User: The target is the biofilm formation regulator BssR from Enterobacteriaceae: MHELRDEALLLQRLGEMHRTLFSTLQICRACGQLSMAESERLRDALFALSAQFRLPGEGVPEQEIVLCQNAAQALSHAALCLMSGPHDCPQWCSVDARKLAACVDELGNVHNALEQASTVTPLD
The starting design is a nanobody: QVQLQESGGGLVQPGGSLRLSCAASGDTFSIDNAGWYRQSPGKQRELVATILPDGMTLHVYSVKGRFTISRENAKNAWYLQMNSLKPEDTGVYYCHALLKSMRESWGQGTQVTVSS

Computed backbone of the complex, before any changes:
């Protein structure tokens, strides 16, 4: 039996992850590497959040279902940017800052789209 | 609007320690990630360390194990404990906040000089 998906919490976590990856990008621009522990924690968090966005949500409007699929894909793309390669040393993971920057932009776009869809209520 | 003010810089010998402090004022609820950047002479400003709202920290390779970032949310303050300082750590250190809007706020900078 699954738990109901908390759409407001998921949107909040997506925004937090976008900001976290923005900061991570600055680290990668500075030195091209993350510690293996940091990379693993971030990658695992990204995949976990991606999986939450892929869960079906009852009562979710059709347009938001597509946006959630896009968010799940963006989160997975970012997690793949943080995967260690066969030539990385055990303590440090090389990260391609250009690919990560594209992932940060993708996350920002899907976050903005979901945020707009969630706040279409006529309330100022 | 968020205003940031650094303190704690100075001159120190190699191997020494300094603790930088950042105090935030204004719309501090908008602050998400808190951090420190540094700018060495002739180089671009670069991220040194950041601390997330949940306490997770990220550090650049060259300072990992020597510098520790910490945060006191109740005081709207964060800190950089710098141990085992090296001449290459010399530069102007800026406290930094990434706001929930994705805008960035910066302090004015504090000089750290490591020389014998």
């Amino acid at each position: 039996m699954h738990e109901l998906r908390d759409e407001a919490l998921l949107l909040q976590r997506l925004g937090e992850m976008h900001r976290t990856l923005f900061s991570t990008l600055q680290i990668c621009r500075a030195c091209g590497q993350l510690s293996m522990a940091e990379s693993e924690r971030l990658r695992d968090a990204l995949f976990a959040l991606s999986a939450q966005f892929r869960l079906p949500g009852e009562g979710v409007p059709e347009q938001e279902i597509v946006l959630c699929q896009n968010a799940a894909q963006a989160l997975s793309h970012a997690a793949l940017c943080l995967m260690s390669g066969p030539h990385d040393c055990p303590q440090w993971c090389s990260v391609d800052a250009r690919k990560l920057a594209a992932c940060v932009d993708e996350l920002g776009n899907v976050h903005n789209a979901l945020e707009q869809a969630s706040t279409v209520t006529p309330l100022d | 609007q968020v205003q940031l003010q650094e303190s704690g810089g100075g001159l120190v010998q190699p191997g020494g320690s300094l603790r930088l402090s950042c105090a935030a004022s204004g719309d501090t609820f908008s602050i998400d990630n808190a951090g420190w950047y540094r700018q060495s002479p002739g180089k671009q400003r670069e991220l040194v360390a950041t601390i997330l709202p949940d306490g997770m920290t990220l550090h650049v390779y060259s300072v990992k194990g020597r510098f520790t970032i910490s945060r006191e949310n109740a005081k709207n303050a964060w800190y950089l404990q710098m141990n085992s300082l090296k001449p290459e750590d010399t530069g102007v250190y800026y406290c930094h906040a990434l706001l929930k809007s994705m805008r960035e706020s910066w302090g004015q900078g504090t000089q750290v000089t490591v020389s014998s």
How does it sit on the target?

Model: All structures and binding effects here are computed, not measured. Numbering runs sequentially along each chain rather than following an antibody scheme.

The nanobody lies on a mostly helical surface. Its CDR1 and CDR3 surround target R19: D32 forms a salt bridge, N33 and K100 hydrogen-bond to it, and L98 and M102 rest against both it and target F22. In CDR2, L52 meets target T20, M56 meets target R41 and L42, and L58 covers target T24, I27 and E38. Framework residues extend the interface to target C31 and W92.

User: Where does the L52->V + M56->F variant land relative to the starting design?

Model: Above it in the predictions, so both mutations carry forward. Binder V52 still touches target T20, while binder F56 keeps target R41 and L42 and adds E38. Binder D54 also gains a salt bridge to target R41. The ring may cover this patch more fully, though neither mutation is tested alone.

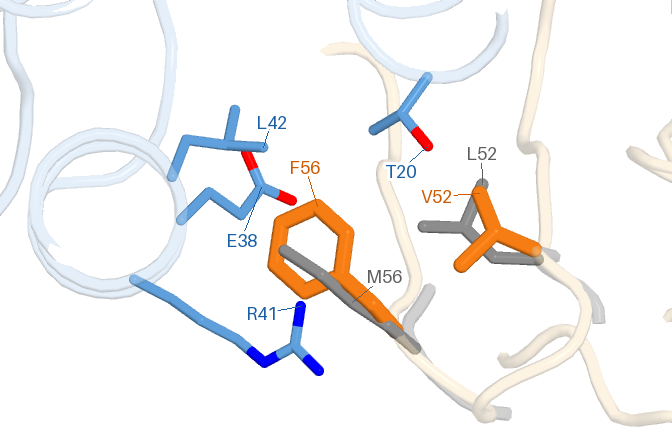
L52->V + M56->F beside target T20, E38, R41 and L42, with old side chains gray, new ones orange and target residues blue. Each close-up shows one of several predicted models, with close polar atoms joined by dashes; the discussion ignores those that don't recur across predictions.

User: Is N33->D + V52->A a stronger binder than the best design so far?

Model: No, it is predicted to be far weaker, with no reliable pose. Binder N33 had hydrogen-bonded to target S23 and the backbone of R19. Aspartate lacks that amide donor, and alanine offers less surface to target T20, so either could contribute.

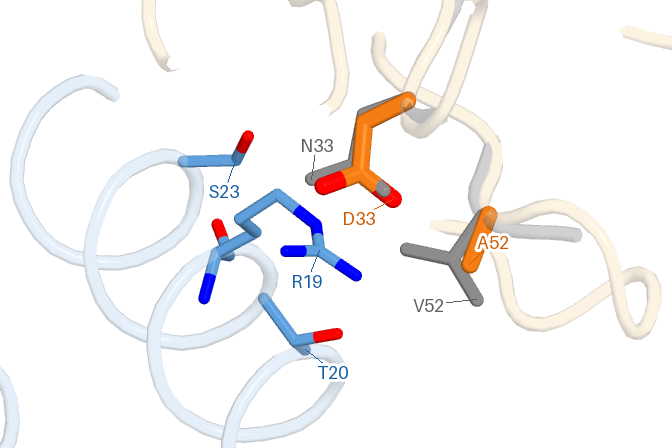
N33->D + V52->A laid onto the earlier pose, with target R19, T20 and S23.

User: Is D32->K + N33->Q affinity-enhancing, affinity-reducing or neutral?

Model: Strongly affinity-reducing, as modelled. Its placement is uncertain, but lysine puts a positive charge where aspartate paired with target R19, and the longer glutamine may overshoot the hydrogen bonds of binder N33.

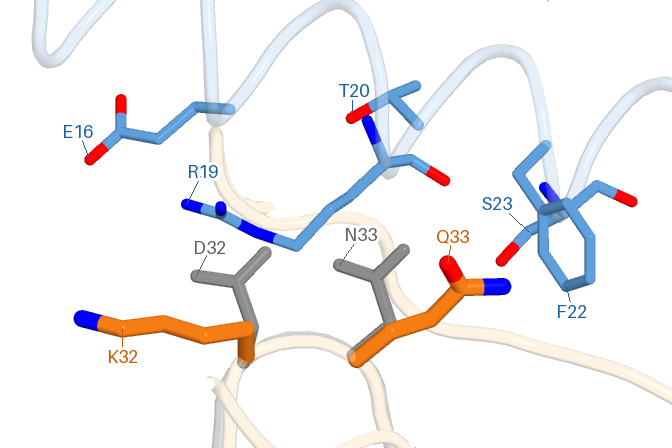
D32->K + N33->Q laid onto the earlier pose, near target E16, R19 and S23.

User: Is N33->H + D54->W predicted to strengthen or weaken binding?

Model: Predicted to weaken it greatly. Binder H33 keeps the bond to target S23 and touches R19 and T20, but loses the backbone hydrogen bond. Binder W54 trades the salt bridge with target R41 for contact with target M17, L42 and A45. The added packing apparently cannot replace those polar interactions.

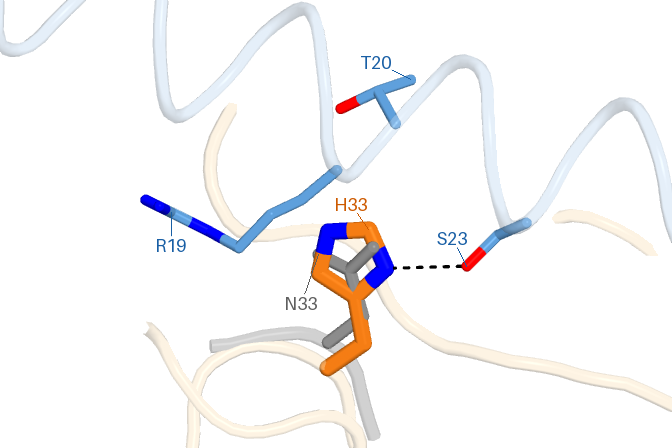
N33->H with target R19, T20 and S23.

User: Is binding lost with D54->E + F56->N?

Model: Yes, predicted binding declines sharply, and no dependable pose emerges. Asparagine probably cannot cover target E38, R41 and L42 as the ring does, while glutamate keeps the charge but may fit target R41 differently.

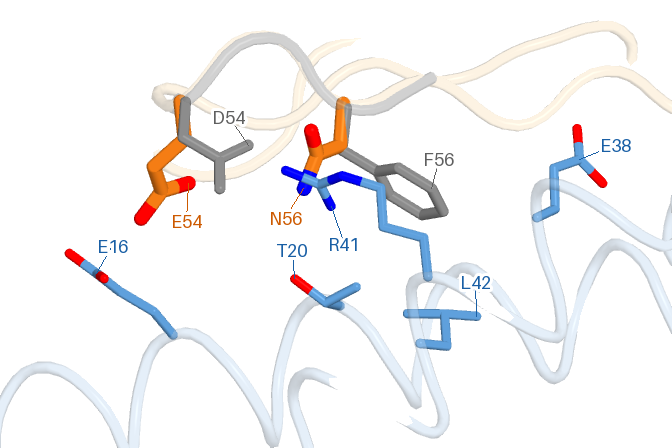
D54->E + F56->N laid onto the earlier pose, near target E38, R41 and L42.

User: Does the D32->E variant lose affinity?

Model: No, it gains predicted affinity and becomes the best design so far. Binder E32 keeps the packing and salt bridge with target R19, although it approaches the like charge of target E16. Its extra reach may suit the arginine, but the contacts do not clearly explain the gain.

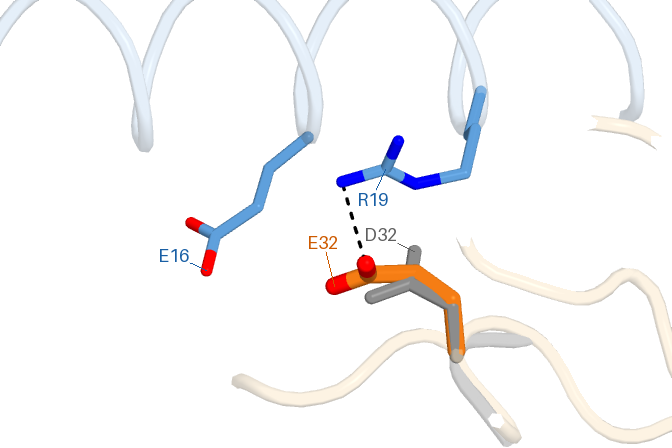
D32->E with target E16 and R19.

User: Where does D54->S + T57->D land relative to that design?

Model: Below it in the predictions. Binder S54 loses the salt bridge to target R41, and binder D57, like the threonine, only grazes target E38. Elsewhere, binder P53 meets target E16 while binder V60 leaves target C31. The missing salt bridge is a plausible cause, as is the new acid near target E38.

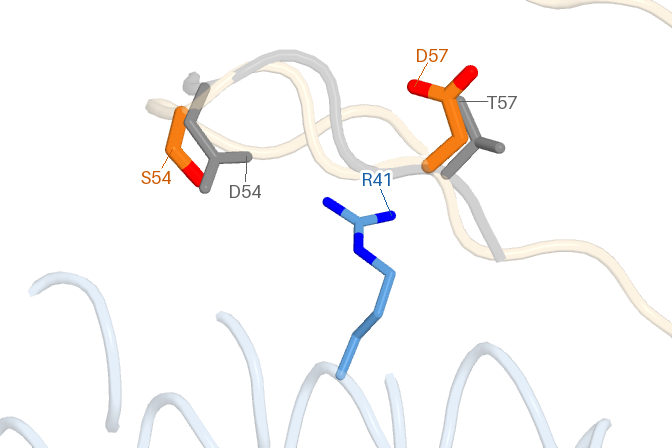
D54->S + T57->D with target R41.

User: Is F29->S + E32->S a stronger binder than the best design so far?

Model: Yes, it is computed to be stronger, and both mutations are kept. Binder position 29 has no lasting target contact before or after. Binder S32 replaces the salt bridge to target R19 with a hydrogen bond and removes the like charge near target E16. Binder N33 now also leans on target R19, and binder T50 on target S23. Less repulsion and a closer fit may explain it, though the two mutations cannot be separated.

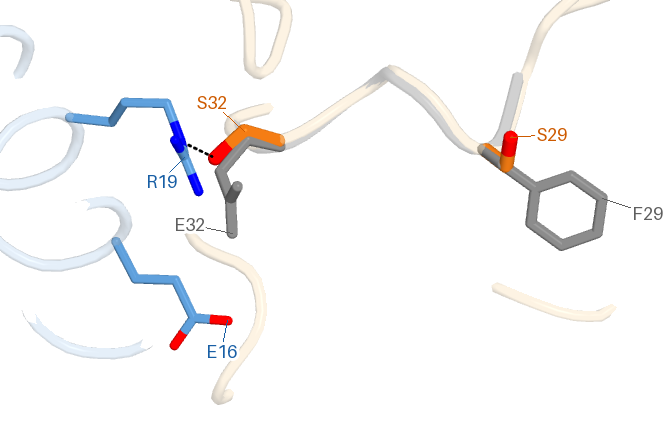
F29->S + E32->S with target E16 and R19.

User: How would you classify the effect of L98->K on affinity?

Model: Strongly affinity-reducing in the predictions, leaving no trustworthy pose. Binder L98 had rested against target R19 and F22. Lysine probably suits neither, bringing positive charge beside the arginine and a poorer nonpolar partner for the ring.

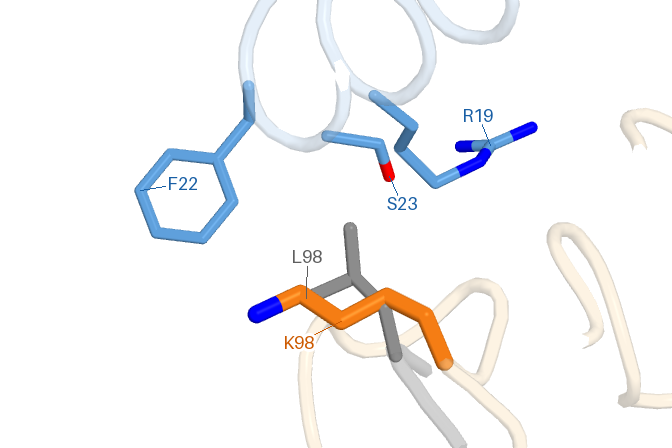
L98->K with target R19, F22 and S23.

User: Should F56->D + K100->Y strengthen or weaken binding?

Model: It is predicted to weaken it greatly, and the new contacts are uncertain. Aspartate removes the binder's ring and puts an acid near target E38. Tyrosine could retain the backbone hydrogen bond from binder K100 to target R19, but its bulk may disturb the fit.

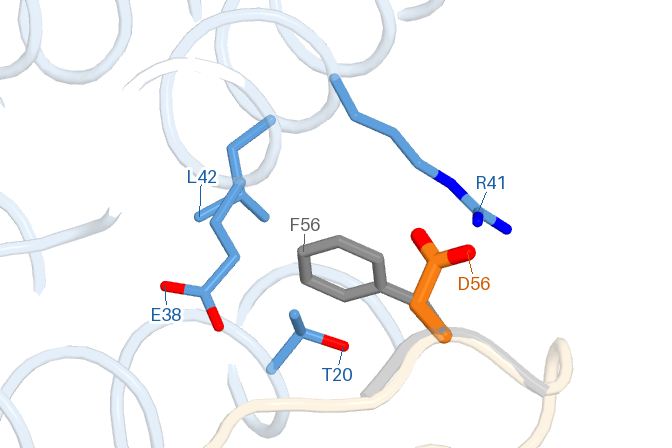
F56->D laid onto the earlier pose, with target T20, E38, R41 and L42.

User: Is binding lost with N33->D alone?

Model: Yes, modelled binding declines. Binder D33 still hydrogen-bonds to target S23 but loses both the backbone bond and the packing with target R19. Binder T50 also lets go of target S23. A negative charge near the arginine seems no substitute for the amide, which can donate a hydrogen bond.

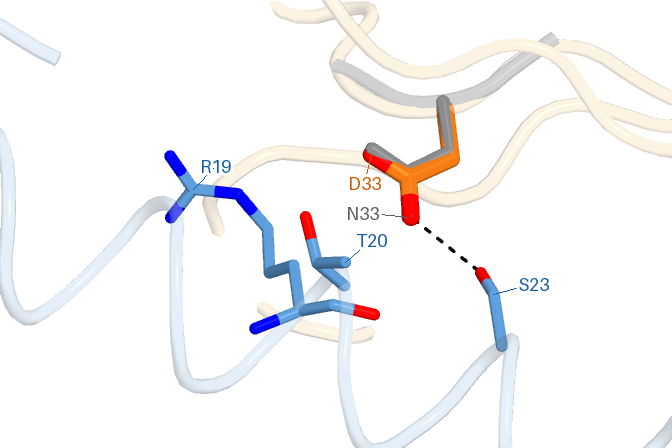
N33->D with target R19, T20 and S23.

User: Does L98->I + K100->P lose affinity?

Model: Yes, much predicted affinity is lost, and the binder cannot be placed reliably. Proline restricts the loop and has no backbone NH, which may disrupt the bond to target R19. Isoleucine branches earlier than leucine and may fit target R19 and F22 less well.

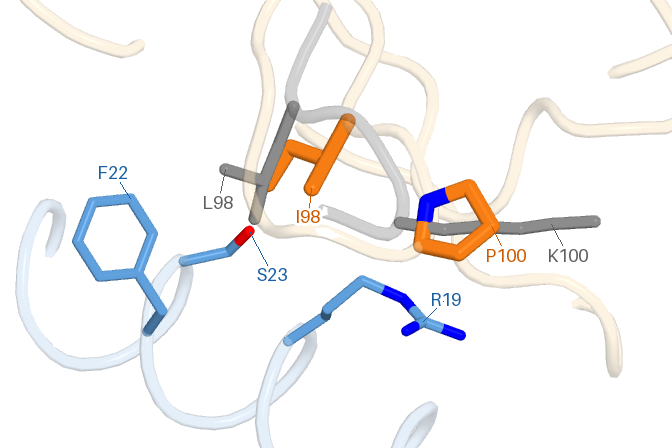
L98->I + K100->P with target R19, F22 and S23.

User: Where does T50->N + V52->Q land against the best design so far?

Model: Far below it in the predictions, without a settled pose. Binder T50 and V52 had lain against target S23 and T20, respectively. Longer, more polar side chains may fit poorly so close to the helix.

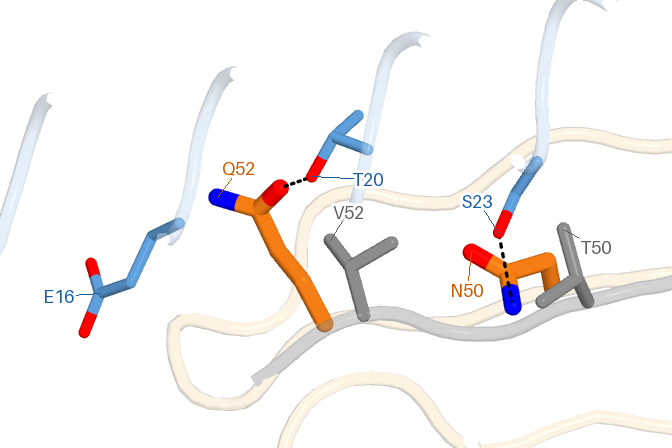
T50->N + V52->Q with target E16, T20 and S23.

User: Is the N33->L variant a stronger binder?

Model: No, it is expected to be far weaker, and its pose is unresolved. Leucine is close to asparagine in size, but its side chain cannot hydrogen-bond to target S23 or the R19 backbone. Together with the aspartate, glutamine and histidine variants, this suggests the site needs both the amide and its particular reach.

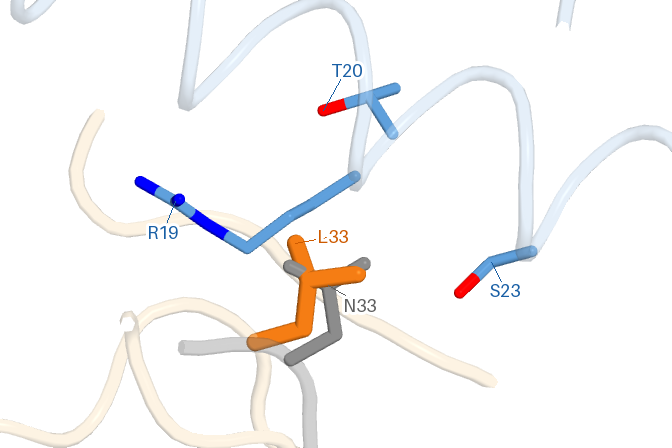
N33->L with target R19, T20 and S23.

User: Is L99->E affinity-enhancing, affinity-reducing or neutral?

Model: About neutral, as computed, so it is not carried forward. Either side chain only brushes target R19, which may explain the tolerance. Binder E104 gains contact with target F22, without evident benefit.

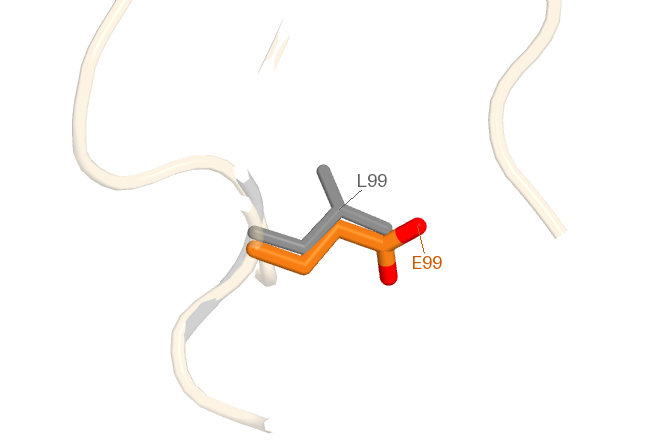
L99->E, with no target residue close enough to be drawn.

User: Is L58->I + L99->K predicted to strengthen or weaken binding?

Model: Predicted to weaken it. Binder I58 keeps target I27 but loses T24 and E38, while binder K99 hardly reaches target R19. Neighbours shift too: binder Y61 trades target C31 for Q91, binder K64 moves its packing from target W92 to E38, and binder H59 gains a hydrogen bond to target E38. The lost leucine contacts are a likely cause, though the added lysine may contribute.

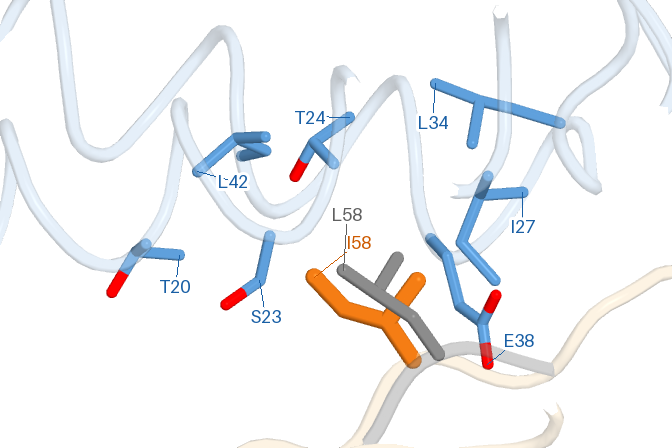
L58->I among target residues including T24, I27 and E38.

User: Which design is best overall?

Model: The one carrying F29->S + D32->S + L52->V + M56->F: QVQLQESGGGLVQPGGSLRLSCAASGDTSSISNAGWYRQSPGKQRELVATIVPDGFTLHVYSVKGRFTISRENAKNAWYLQMNSLKPEDTGVYYCHALLKSMRESWGQGTQVTVSS
It is predicted to bind far better than the start, with a confidently modelled interface.

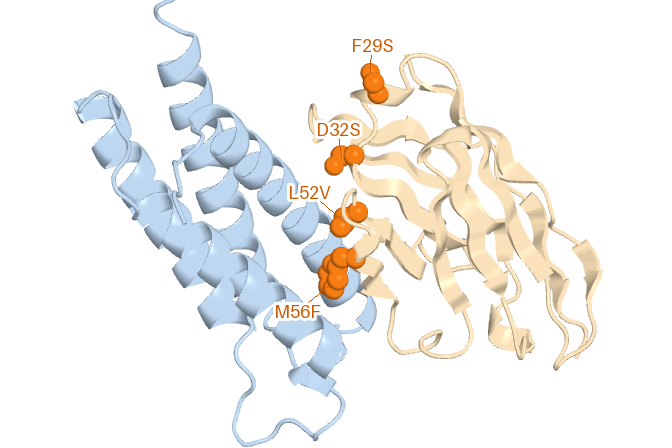
The final complex, with the target pale blue, the binder pale orange and side chains that differ from the start as orange spheres.

User: What does this target want from a binder?

Model: The predictions favor a close fit around target R19, F22 and S23. On the binder, that means asparagine at 33 for hydrogen bonding and leucine at 98 for nonpolar packing, both supported by single mutations, with K100 and M102 completing the enclosure. At binder position 32, glutamate outperforms aspartate, yet a salt bridge appears optional, since serine does better still when paired with F29->S.

In CDR2, they favor compact side chains at 50 and 52, phenylalanine at 56 against target E38, R41 and L42, and leucine at 58 across target T24, I27 and E38, although this evidence comes from paired mutations. Both the starting and final designs also use framework L47, V60, Y61 and K64. Binder D54 seems worth keeping, since every variant replacing it fares worse, though its salt bridge is not among the final design's contacts.

The predictions disfavor replacing binder N33 or putting lysine at 98 and, less certainly, small polar residues at 56 or proline or tyrosine at 100. Binder positions 29 and 99, which make little or no target contact, appear to leave more room for change.